Student: What surface does the binder cover on this target, a DUF3060 domain-containing protein from Mycobacterium?

Tutor: It is a patch of strands and loops, together with helical stretches near both ends of the chain. Everything said here about binding, structures and outcomes alike, is computed rather than measured.

Student: The target sequence is: MHWRAVAGSLATCVIAIAATPAAPAHAKNGDTHVIGQNTTQVVDCNDATLIVNGTGNYINALGNCWAVTVMGSGNTIIADSVTHDITVYGYDQTVFFHNGAPILWDRGRELGMVNRLQQVPA

The 64-residue starting minibinder is: GDDDDDDDDDDFIKKAKKIINRSFQKILKKFLKENSDDDDDDDIDKKIKLMLKIYKEPWERIFN

Co-folded model of the target and the binder:
Amino acid sequence: MHWRAVAGSLATCVIAIAATPAAPAHAKNGDTHVIGQNTTQVVDCNDATLIVNGTGNYINALGNCWAVTVMGSGNTIIADSVTHDITVYGYDQTVFFHNGAPILWDRGRELGMVNRLQQVPA
Amino acid sequence: GDDDDDDDDDDFIKKAKKIINRSFQKILKKFLKENSDDDDDDDIDKKIKLMLKIYKEPWERIFN
């Protein structure tokens, strides 16, 4: 069934999406490193640090992160909970978190760049 | 030895370094563009030194 043209509205609709991402996360020293370009990932921080490098990545960080550190541009991180700090380097970065009271350290702003670090409702 | 086992991790590390370096170059270009209408080279030099000082640790964590 390769033409969907018409379709298809029926049906079995589904959830599409895709979900699943391309580049895998790598854990180093218990921490999770995401290094990528335009990737989408779901990771479990497991009480350690999530470290993100790259451009245009979208990461949903589950569980509790001890810390979140993001370097690059255009990355978006949505974290369930962050305990100690969120530190961002670069520009056009977005880090939202639902729970916790971490120190928010926007080092891009020290250089005149714009980032968004903000607690949001779950 | 001299045994070069071809390890997928080595190729991944090379790609990771390229991505990180490219990301850093974008940050540097953005910073220079936002400060480029200033003819005072001393002020720009101070800002570049501050950027390098601030970004030194996260950069080193990736490569060490």
């Amino acid at each position: 069934m390769h033409w969907r043209a018409v379709a298809g509205s029926l049906a079995t609709c589904v959830i599409a999406i895709a979900a699943t991402p391309a580049a895998p996360a790598h854990a180093k020293n218990g921490d999770t490193h995401v290094i990528g370009q335009n990737t989408t990932q779901v990771v479990d921080c497991n009480d350690a640090t999530l470290i993100v490098n790259g451009t245009g990545n979208y990461i949903n960080a589950l569980g509790n992160c001890w810390a979140v550190t993001v370097m690059g541009s255009g990355n978006t991180i949505i974290a369930d909970s962050v305990t100690h700090d969120i530190t961002v380097y670069g520009y056009d970065q977005t880090v939202f978190f639902h729970n916790g009271a971490p120190i928010l350290w926007d080092r891009g702003r020290e250089l005149g760049m714009v980032n968004r670090l903000q607690q949001v409702p779950a | 030895g001299d045994d070069d086992d071809d390890d997928d991790d080595d190729d991944f590390i090379k790609k990771a370094k390229k991505i990180i370096n490219r990301s850093f170059q974008k940050i540097l270009k953005k910073f220079l563009k936002e400060n480029s209408d200033d003819d005072d080279d001393d002020d720009i030099d101070k800002k570049i030194k501050l950027m390098l000082k601030i970004y030194k640790e996260p950069w080193e964590r990736i490569f060490n």

Each round mutates the parent sequence, the best design so far. What consequence do leucine in place of Ile20, isoleucine in place of Phe24 and methionine in place of Lys30 have for binding?

Tutor: Predicted binding becomes weaker. All three lie in the binder's first helix. Neither the start nor this variant has a reliable placement on the target, so contacts cannot explain the loss.

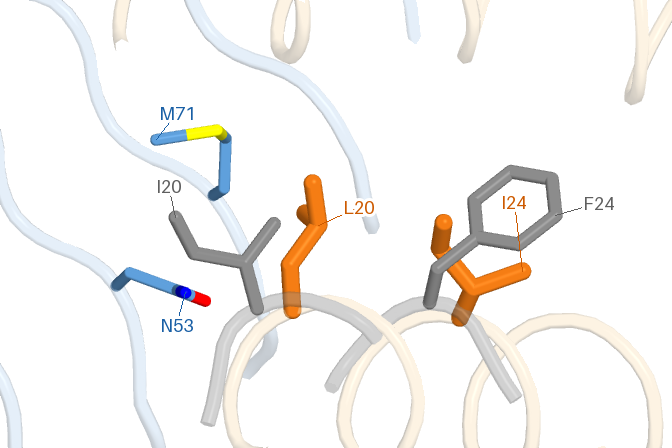
Leucine in place of Ile20 and isoleucine in place of Phe24 near target Asn53 and Met71, with the old binder laid onto the new pose, old side chains gray, new ones orange and target residues blue. In every panel, a dashed line is a polar contact in that particular model; a bond that most other predictions lack is treated as absent in the text.

Student: Would serine in place of Phe31 be preferred over the parent?

Tutor: No, the parent is predicted to bind better. A large aromatic group in the first helix gives way to a small polar one, but the binder still finds no definite position, leaving the cause unclear.

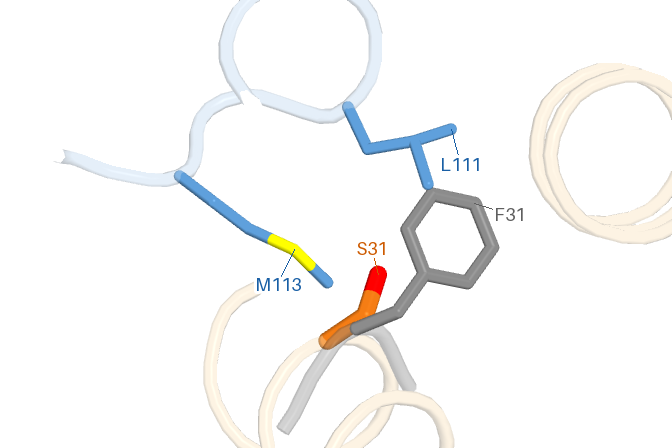
Serine in place of Phe31, with target Leu111 and Met113.

Student: Is isoleucine in place of Ala16, with alanine in place of Lys30, worth pursuing?

Tutor: No, it is expected to bind worse. The first helix gains bulk at one position and loses a charge at another. With the placement still uncertain, neither can be blamed.

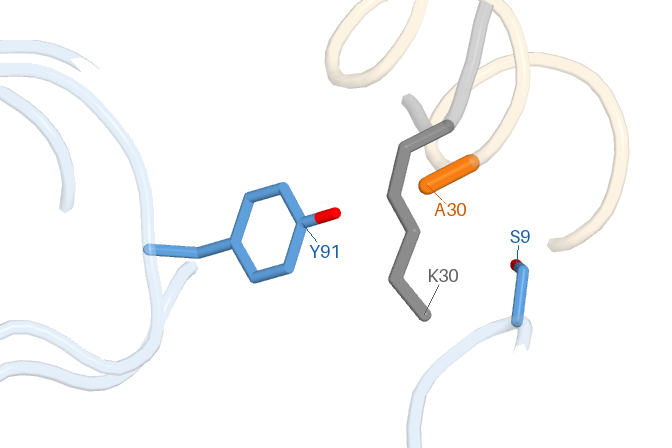
Alanine in place of Lys30 with target Ser9 and Tyr91, the old binder laid onto the new pose.

Student: What does leucine in place of Phe31 do to binding?

Tutor: Predicted binding is about unchanged. The binder's leucine does rest against target Met113, but the parent stays. Since serine fared worse here, hydrophobic bulk may be useful at this position.

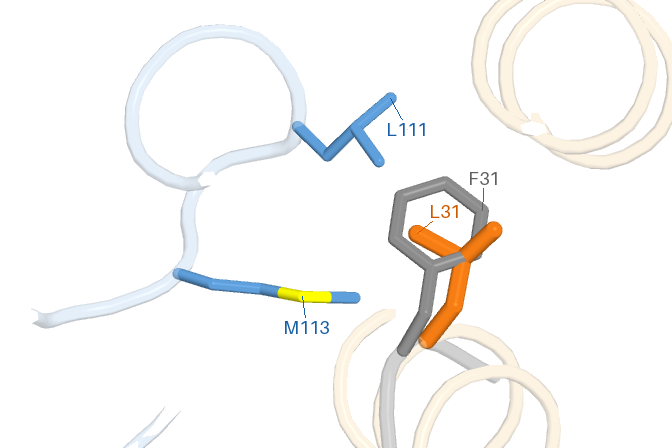
Leucine in place of Phe31 with target Leu111 and Met113, the old binder laid onto the new pose.

Student: Would phenylalanine in place of Ile19 be preferred?

Tutor: No, the predictions favor the parent. A broad ring replaces a branched side chain in the first helix, and neither version docks reliably enough to show why that hurts.

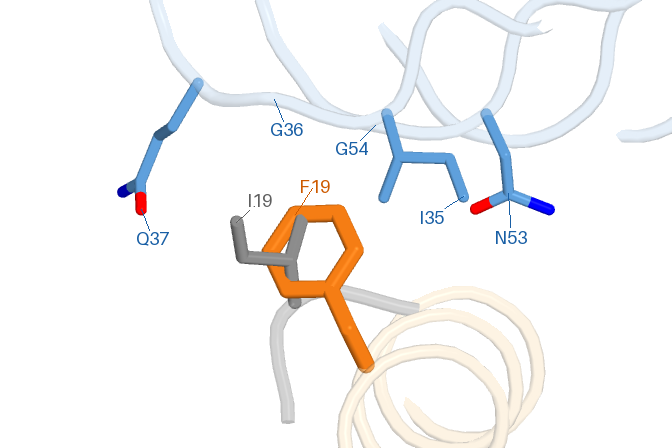
Phenylalanine in place of Ile19, with target Ile35, Gly36, Gln37, Asn53 and Gly54.

Student: Is alanine in place of Lys26 worth pursuing?

Tutor: Not for binding, which is computed to be about the same. Removing this first-helix charge leaves the placement unresolved, and the starting sequence remains the parent.

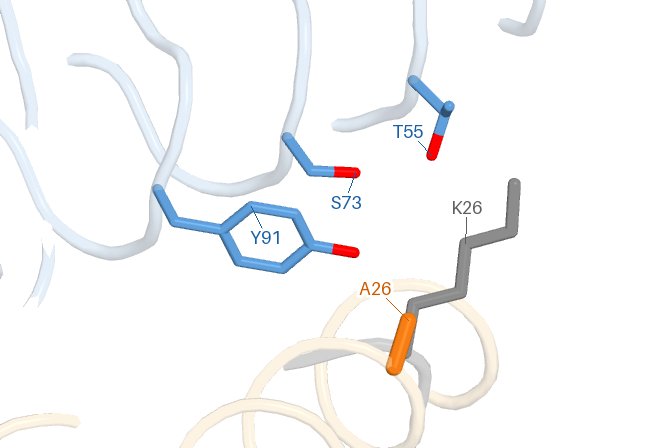
Alanine in place of Lys26, with target Thr55, Ser73 and Tyr91.

Student: What follows from methionine in place of Phe12, valine in place of Ile27 and methionine in place of Pro58?

Tutor: Predicted binding becomes stronger, and this is the new parent. The binder now takes up a defined position. Its Val27 nestles against target Gly72, Gly90, Tyr91 and Met113, where the glycines, lacking side chains, should let a helix come close. Its Met58, in the second helix, lies against target Met71 and Tyr89, and removing proline may also steady that helix. Binder Met12 makes no lasting contact. The mutations arrive together, so none earns the credit alone.

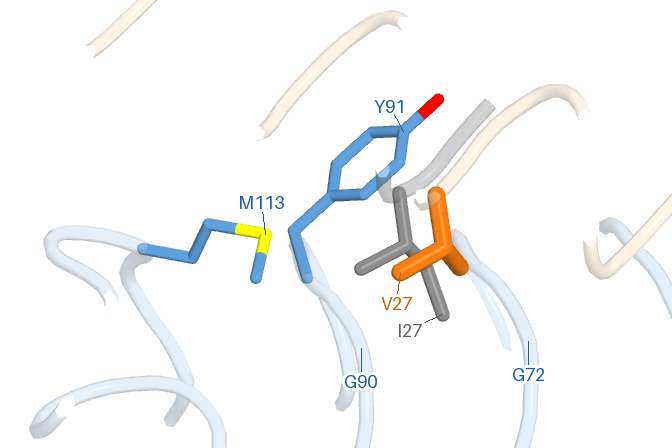
Valine in place of Ile27 with target Gly72, Gly90, Tyr91 and Met113, the old binder laid onto the new pose.

Student: Would histidine in place of Lys26, with isoleucine in place of Leu28, beat that parent?

Tutor: No, neither is predicted to bind better, so the parent stays. Binder Lys26 only grazes target Thr55, Ser73 and Tyr91, and histidine likewise grazes Thr55 and Tyr91. Binder Leu28 leans on target Ala11, whereas isoleucine just brushes target Val14. In the second helix, Ile62 gains target Ile51 while Trp59 loses target Ala18. These look like minor trades.

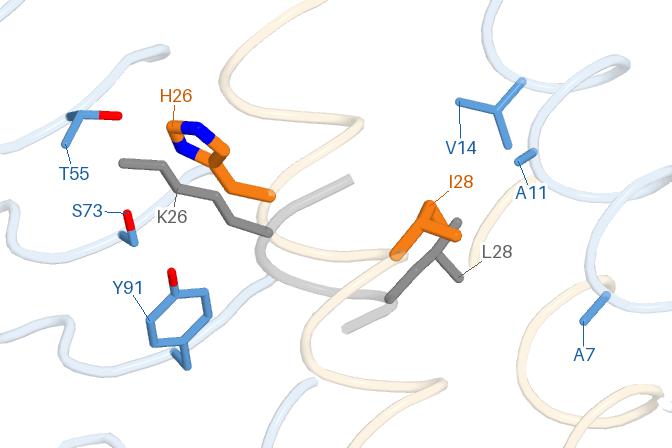
Isoleucine in place of Leu28 and histidine in place of Lys26, with target Ala7, Ala11, Val14, Thr55, Ser73 and Tyr91.

Student: Is phenylalanine in place of Met58, with isoleucine in place of Trp59, worth pursuing?

Tutor: Not for binding; the prediction hardly moves, and neither is kept. Binder Phe58 retains target Met71 and Tyr89 and adds Thr69. Binder Ile59, however, gives up tryptophan's contact with target Ile17 and Ala18, although binder Phe63 now reaches that isoleucine. Gains and losses may cancel.

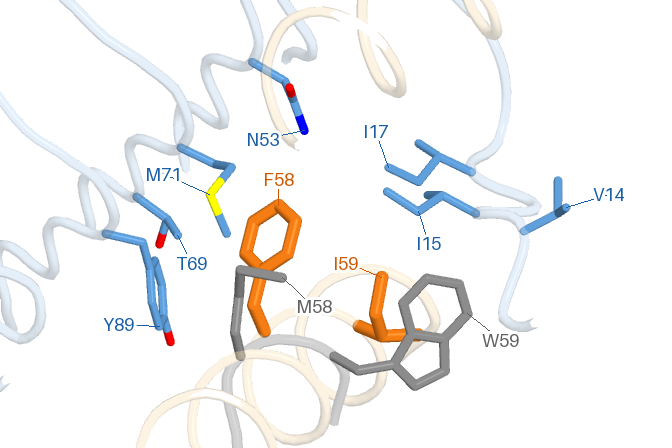
Phenylalanine in place of Met58 and isoleucine in place of Trp59, with target Val14, Ile17, Thr69, Met71 and Tyr89.

Student: What consequence does glutamate in place of Met12 have?

Tutor: Predicted binding becomes much stronger, and this becomes the parent. Neither side chain touches the target consistently, so direct contact does not explain it. Elsewhere, binder Asn35 gains a hydrogen bond to the backbone of target Leu111, and binder Ile54 meets target Glu110. Less helpfully, binder Lys53 approaches the similarly charged target Arg107, and binder Arg61 leaves target Tyr89. Glutamate near the start of a helix often stabilizes it, and could suit an exposed position better than methionine, but that is an inference.

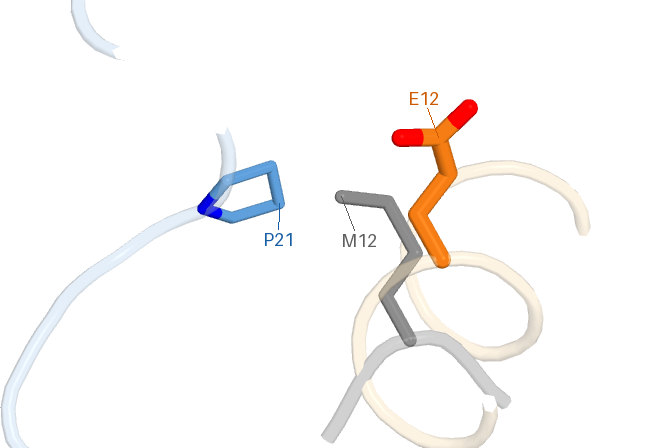
Glutamate in place of Met12, with target Pro21.

Student: Would leucine in place of Lys17, with leucine in place of Glu34, be preferred?

Tutor: Yes, it is expected to bind better, and both are carried forward. Binder Lys17 has no stable partner, whereas leucine sits against target Ala19. Binder Glu34 skims target Gly112, and leucine skims Leu111 and Met113 as well. Binder Phe24 also gains target Ala11, though the Asn35 hydrogen bond disappears, as do the contacts of binder Phe31 with target Leu111 and binder Ile48 with target Leu10. Nonpolar side chains plausibly suit these nonpolar edges, but their separate contributions are unknown.

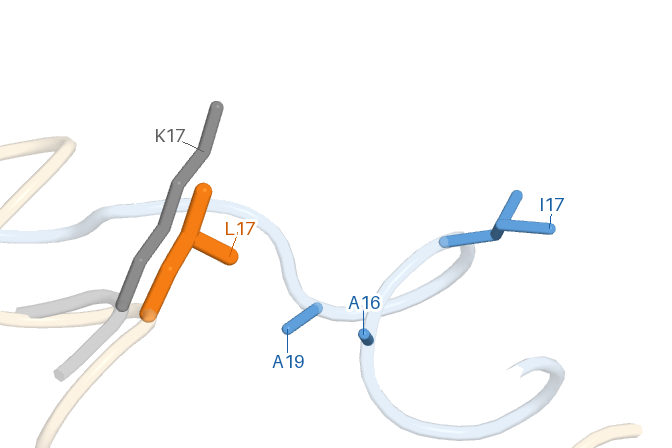
Leucine in place of Lys17, with target Ala16, Ile17 and Ala19.

Student: Is leucine in place of Ile13, with phenylalanine in place of Ile20, worth pursuing?

Tutor: No, it is predicted to bind far worse. Binder position 13 has no regular target partner either way. Binder Ile20 lies against target Ile35, while the ring goes to target Val14 and Asn53. Binder Phe24 moves from target Ala11 to Met71, and binder Ile54 loses target Glu110. The larger ring may disturb the fit, though it is not tested alone.

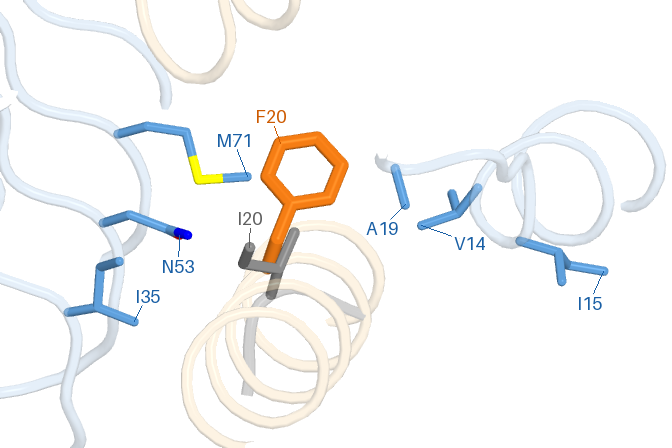
Phenylalanine in place of Ile20, with target Val14, Ile35, Asn53 and Met71.

Student: What happens with isoleucine in place of Leu28, glutamine in place of Met51 and phenylalanine in place of Trp59?

Tutor: Predicted binding becomes much weaker, although the contacts change little. Binder position 28 remains marginal, brushing target Ala7 instead of Gly8. Binder Gln51 still meets target Leu111, and binder Phe59 still meets target Val14 and Ile17, while binder Arg61 loses target Thr87. A polar amide against leucine is a plausible cost, as is the smaller ring. Yet positions 28 and 59 both changed without net harm in earlier combinations, so the blame is uncertain.

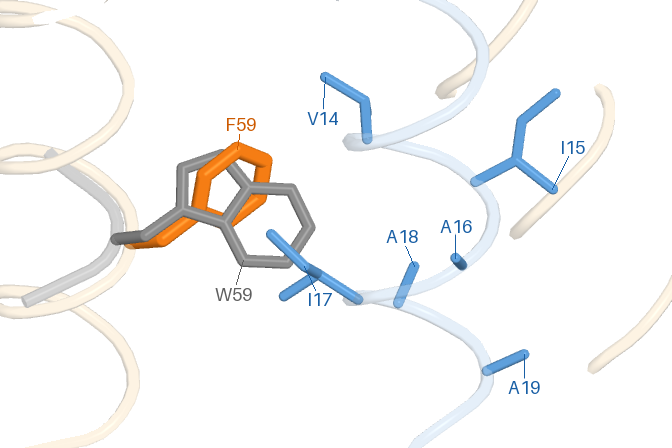
Phenylalanine in place of Trp59, with target Val14, Ile15, Ala16, Ile17, Ala18 and Ala19.

Student: Would isoleucine in place of Val27 be preferred over the parent?

Tutor: No, the parent is computed to bind far better. Isoleucine keeps valine's partners, target Gly72, Gly90, Tyr91 and Met113, and also reaches Met71. But binder Ser23 loses its hydrogen bond to target Asn53, and binder Ile54 loses target Glu110. One extra carbon probably overfills a tight spot and nudges the helix. This lone reversal shows that valine matters in this parent, and that touching more residues need not mean fitting better.

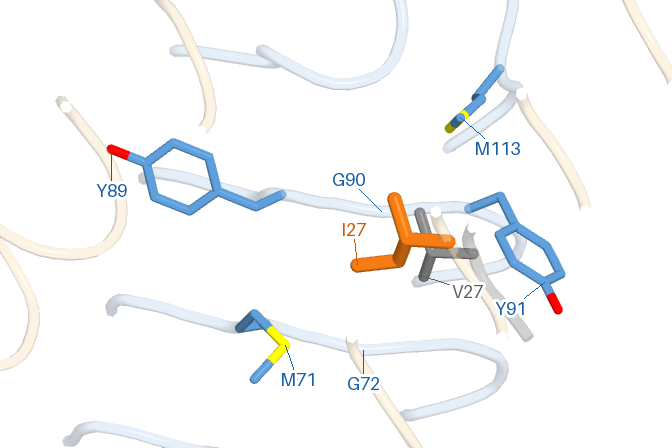
Isoleucine in place of Val27, with target Met71, Gly72, Tyr89, Gly90, Tyr91 and Met113.

Student: Is leucine in place of Lys30, with leucine in place of Arg61, worth pursuing?

Tutor: No, it is expected to bind far worse. Binder Leu30 touches target Tyr91 and Met113, as lysine does. Binder Arg61, though, forms a salt bridge with target Asp85, hydrogen-bonds to Thr69 and lies against Thr87. Leucine can make neither polar bond and meets target Tyr89 instead, and the binder shifts on the target. Losing that anchor is the likelier cause, but the Lys30 mutation may contribute.

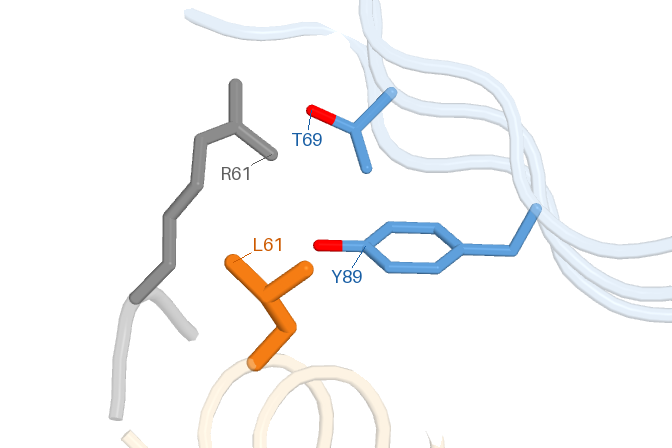
Leucine in place of Arg61 with target Thr69 and Tyr89, the old binder laid onto the new pose.

Student: What consequence does serine in place of Ile19 have?

Tutor: Predicted binding becomes weaker, so the parent stays. Binder Ile19 covers target Ile35 and Gly36. Serine gives that up for a hydrogen bond to target Gln37, while binder Arg22 loses its own bond to that glutamine. Nonpolar contact thus seems to be sacrificed merely to swap one hydrogen bond for another. Phenylalanine also fared worse in the starting sequence, suggesting that shape matters along with hydrophobicity.

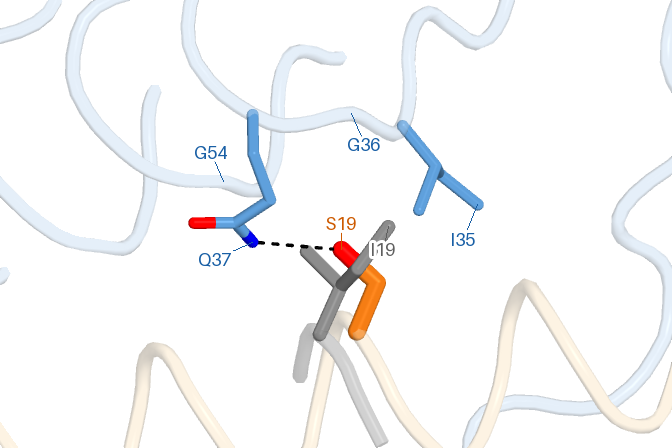
Serine in place of Ile19, with target Ile35, Gly36, Gln37 and Gly54.

Student: Which design comes out best overall?

Tutor: The one carrying Glu12, Leu17, Val27, Leu34 and Met58. It is predicted to bind far better than the start, with a confidently modelled interface. Its sequence is: GDDDDDDDDDDEIKKALKIINRSFQKVLKKFLKLNSDDDDDDDIDKKIKLMLKIYKEMWERIFN

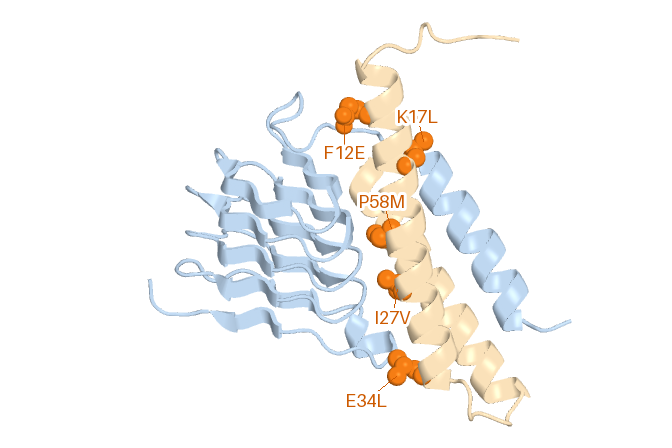
The whole final complex, with the target pale blue, the binder pale orange and side chains that differ from the start as orange spheres.

Student: So what does this target want from a binder?

Tutor: The predictions favor two closely fitted, largely nonpolar helical faces, secured by a few polar bonds. On the binder's first helix, that means compact Val27 against target Gly72, Gly90, Tyr91 and Met113, and aliphatic Ile19 and Ile20 over target Ile35. Binder Arg22 and Ser23 supply hydrogen bonds to target Gln37 and Asn53. Glutamate is favored over methionine at binder position 12, away from the contacts, and leucines at 17 and 34 are favored as a pair.

On the second helix, the modelled interface sets Leu50, Met51 and Ile54 against target Leu111, Met58 against target Met71 and Tyr89, and Trp59 against target Val14 and Ile17. Binder Glu57 and Arg61 pair with the opposite charges of target Arg107 and Asp85.

The predictions argue most clearly against enlarging binder Val27 or trading Ile19 for serine or phenylalanine. More tentatively, since these come only in combinations, they disfavor a ring at binder position 20, a polar residue at 51 and losing the arginine at 61.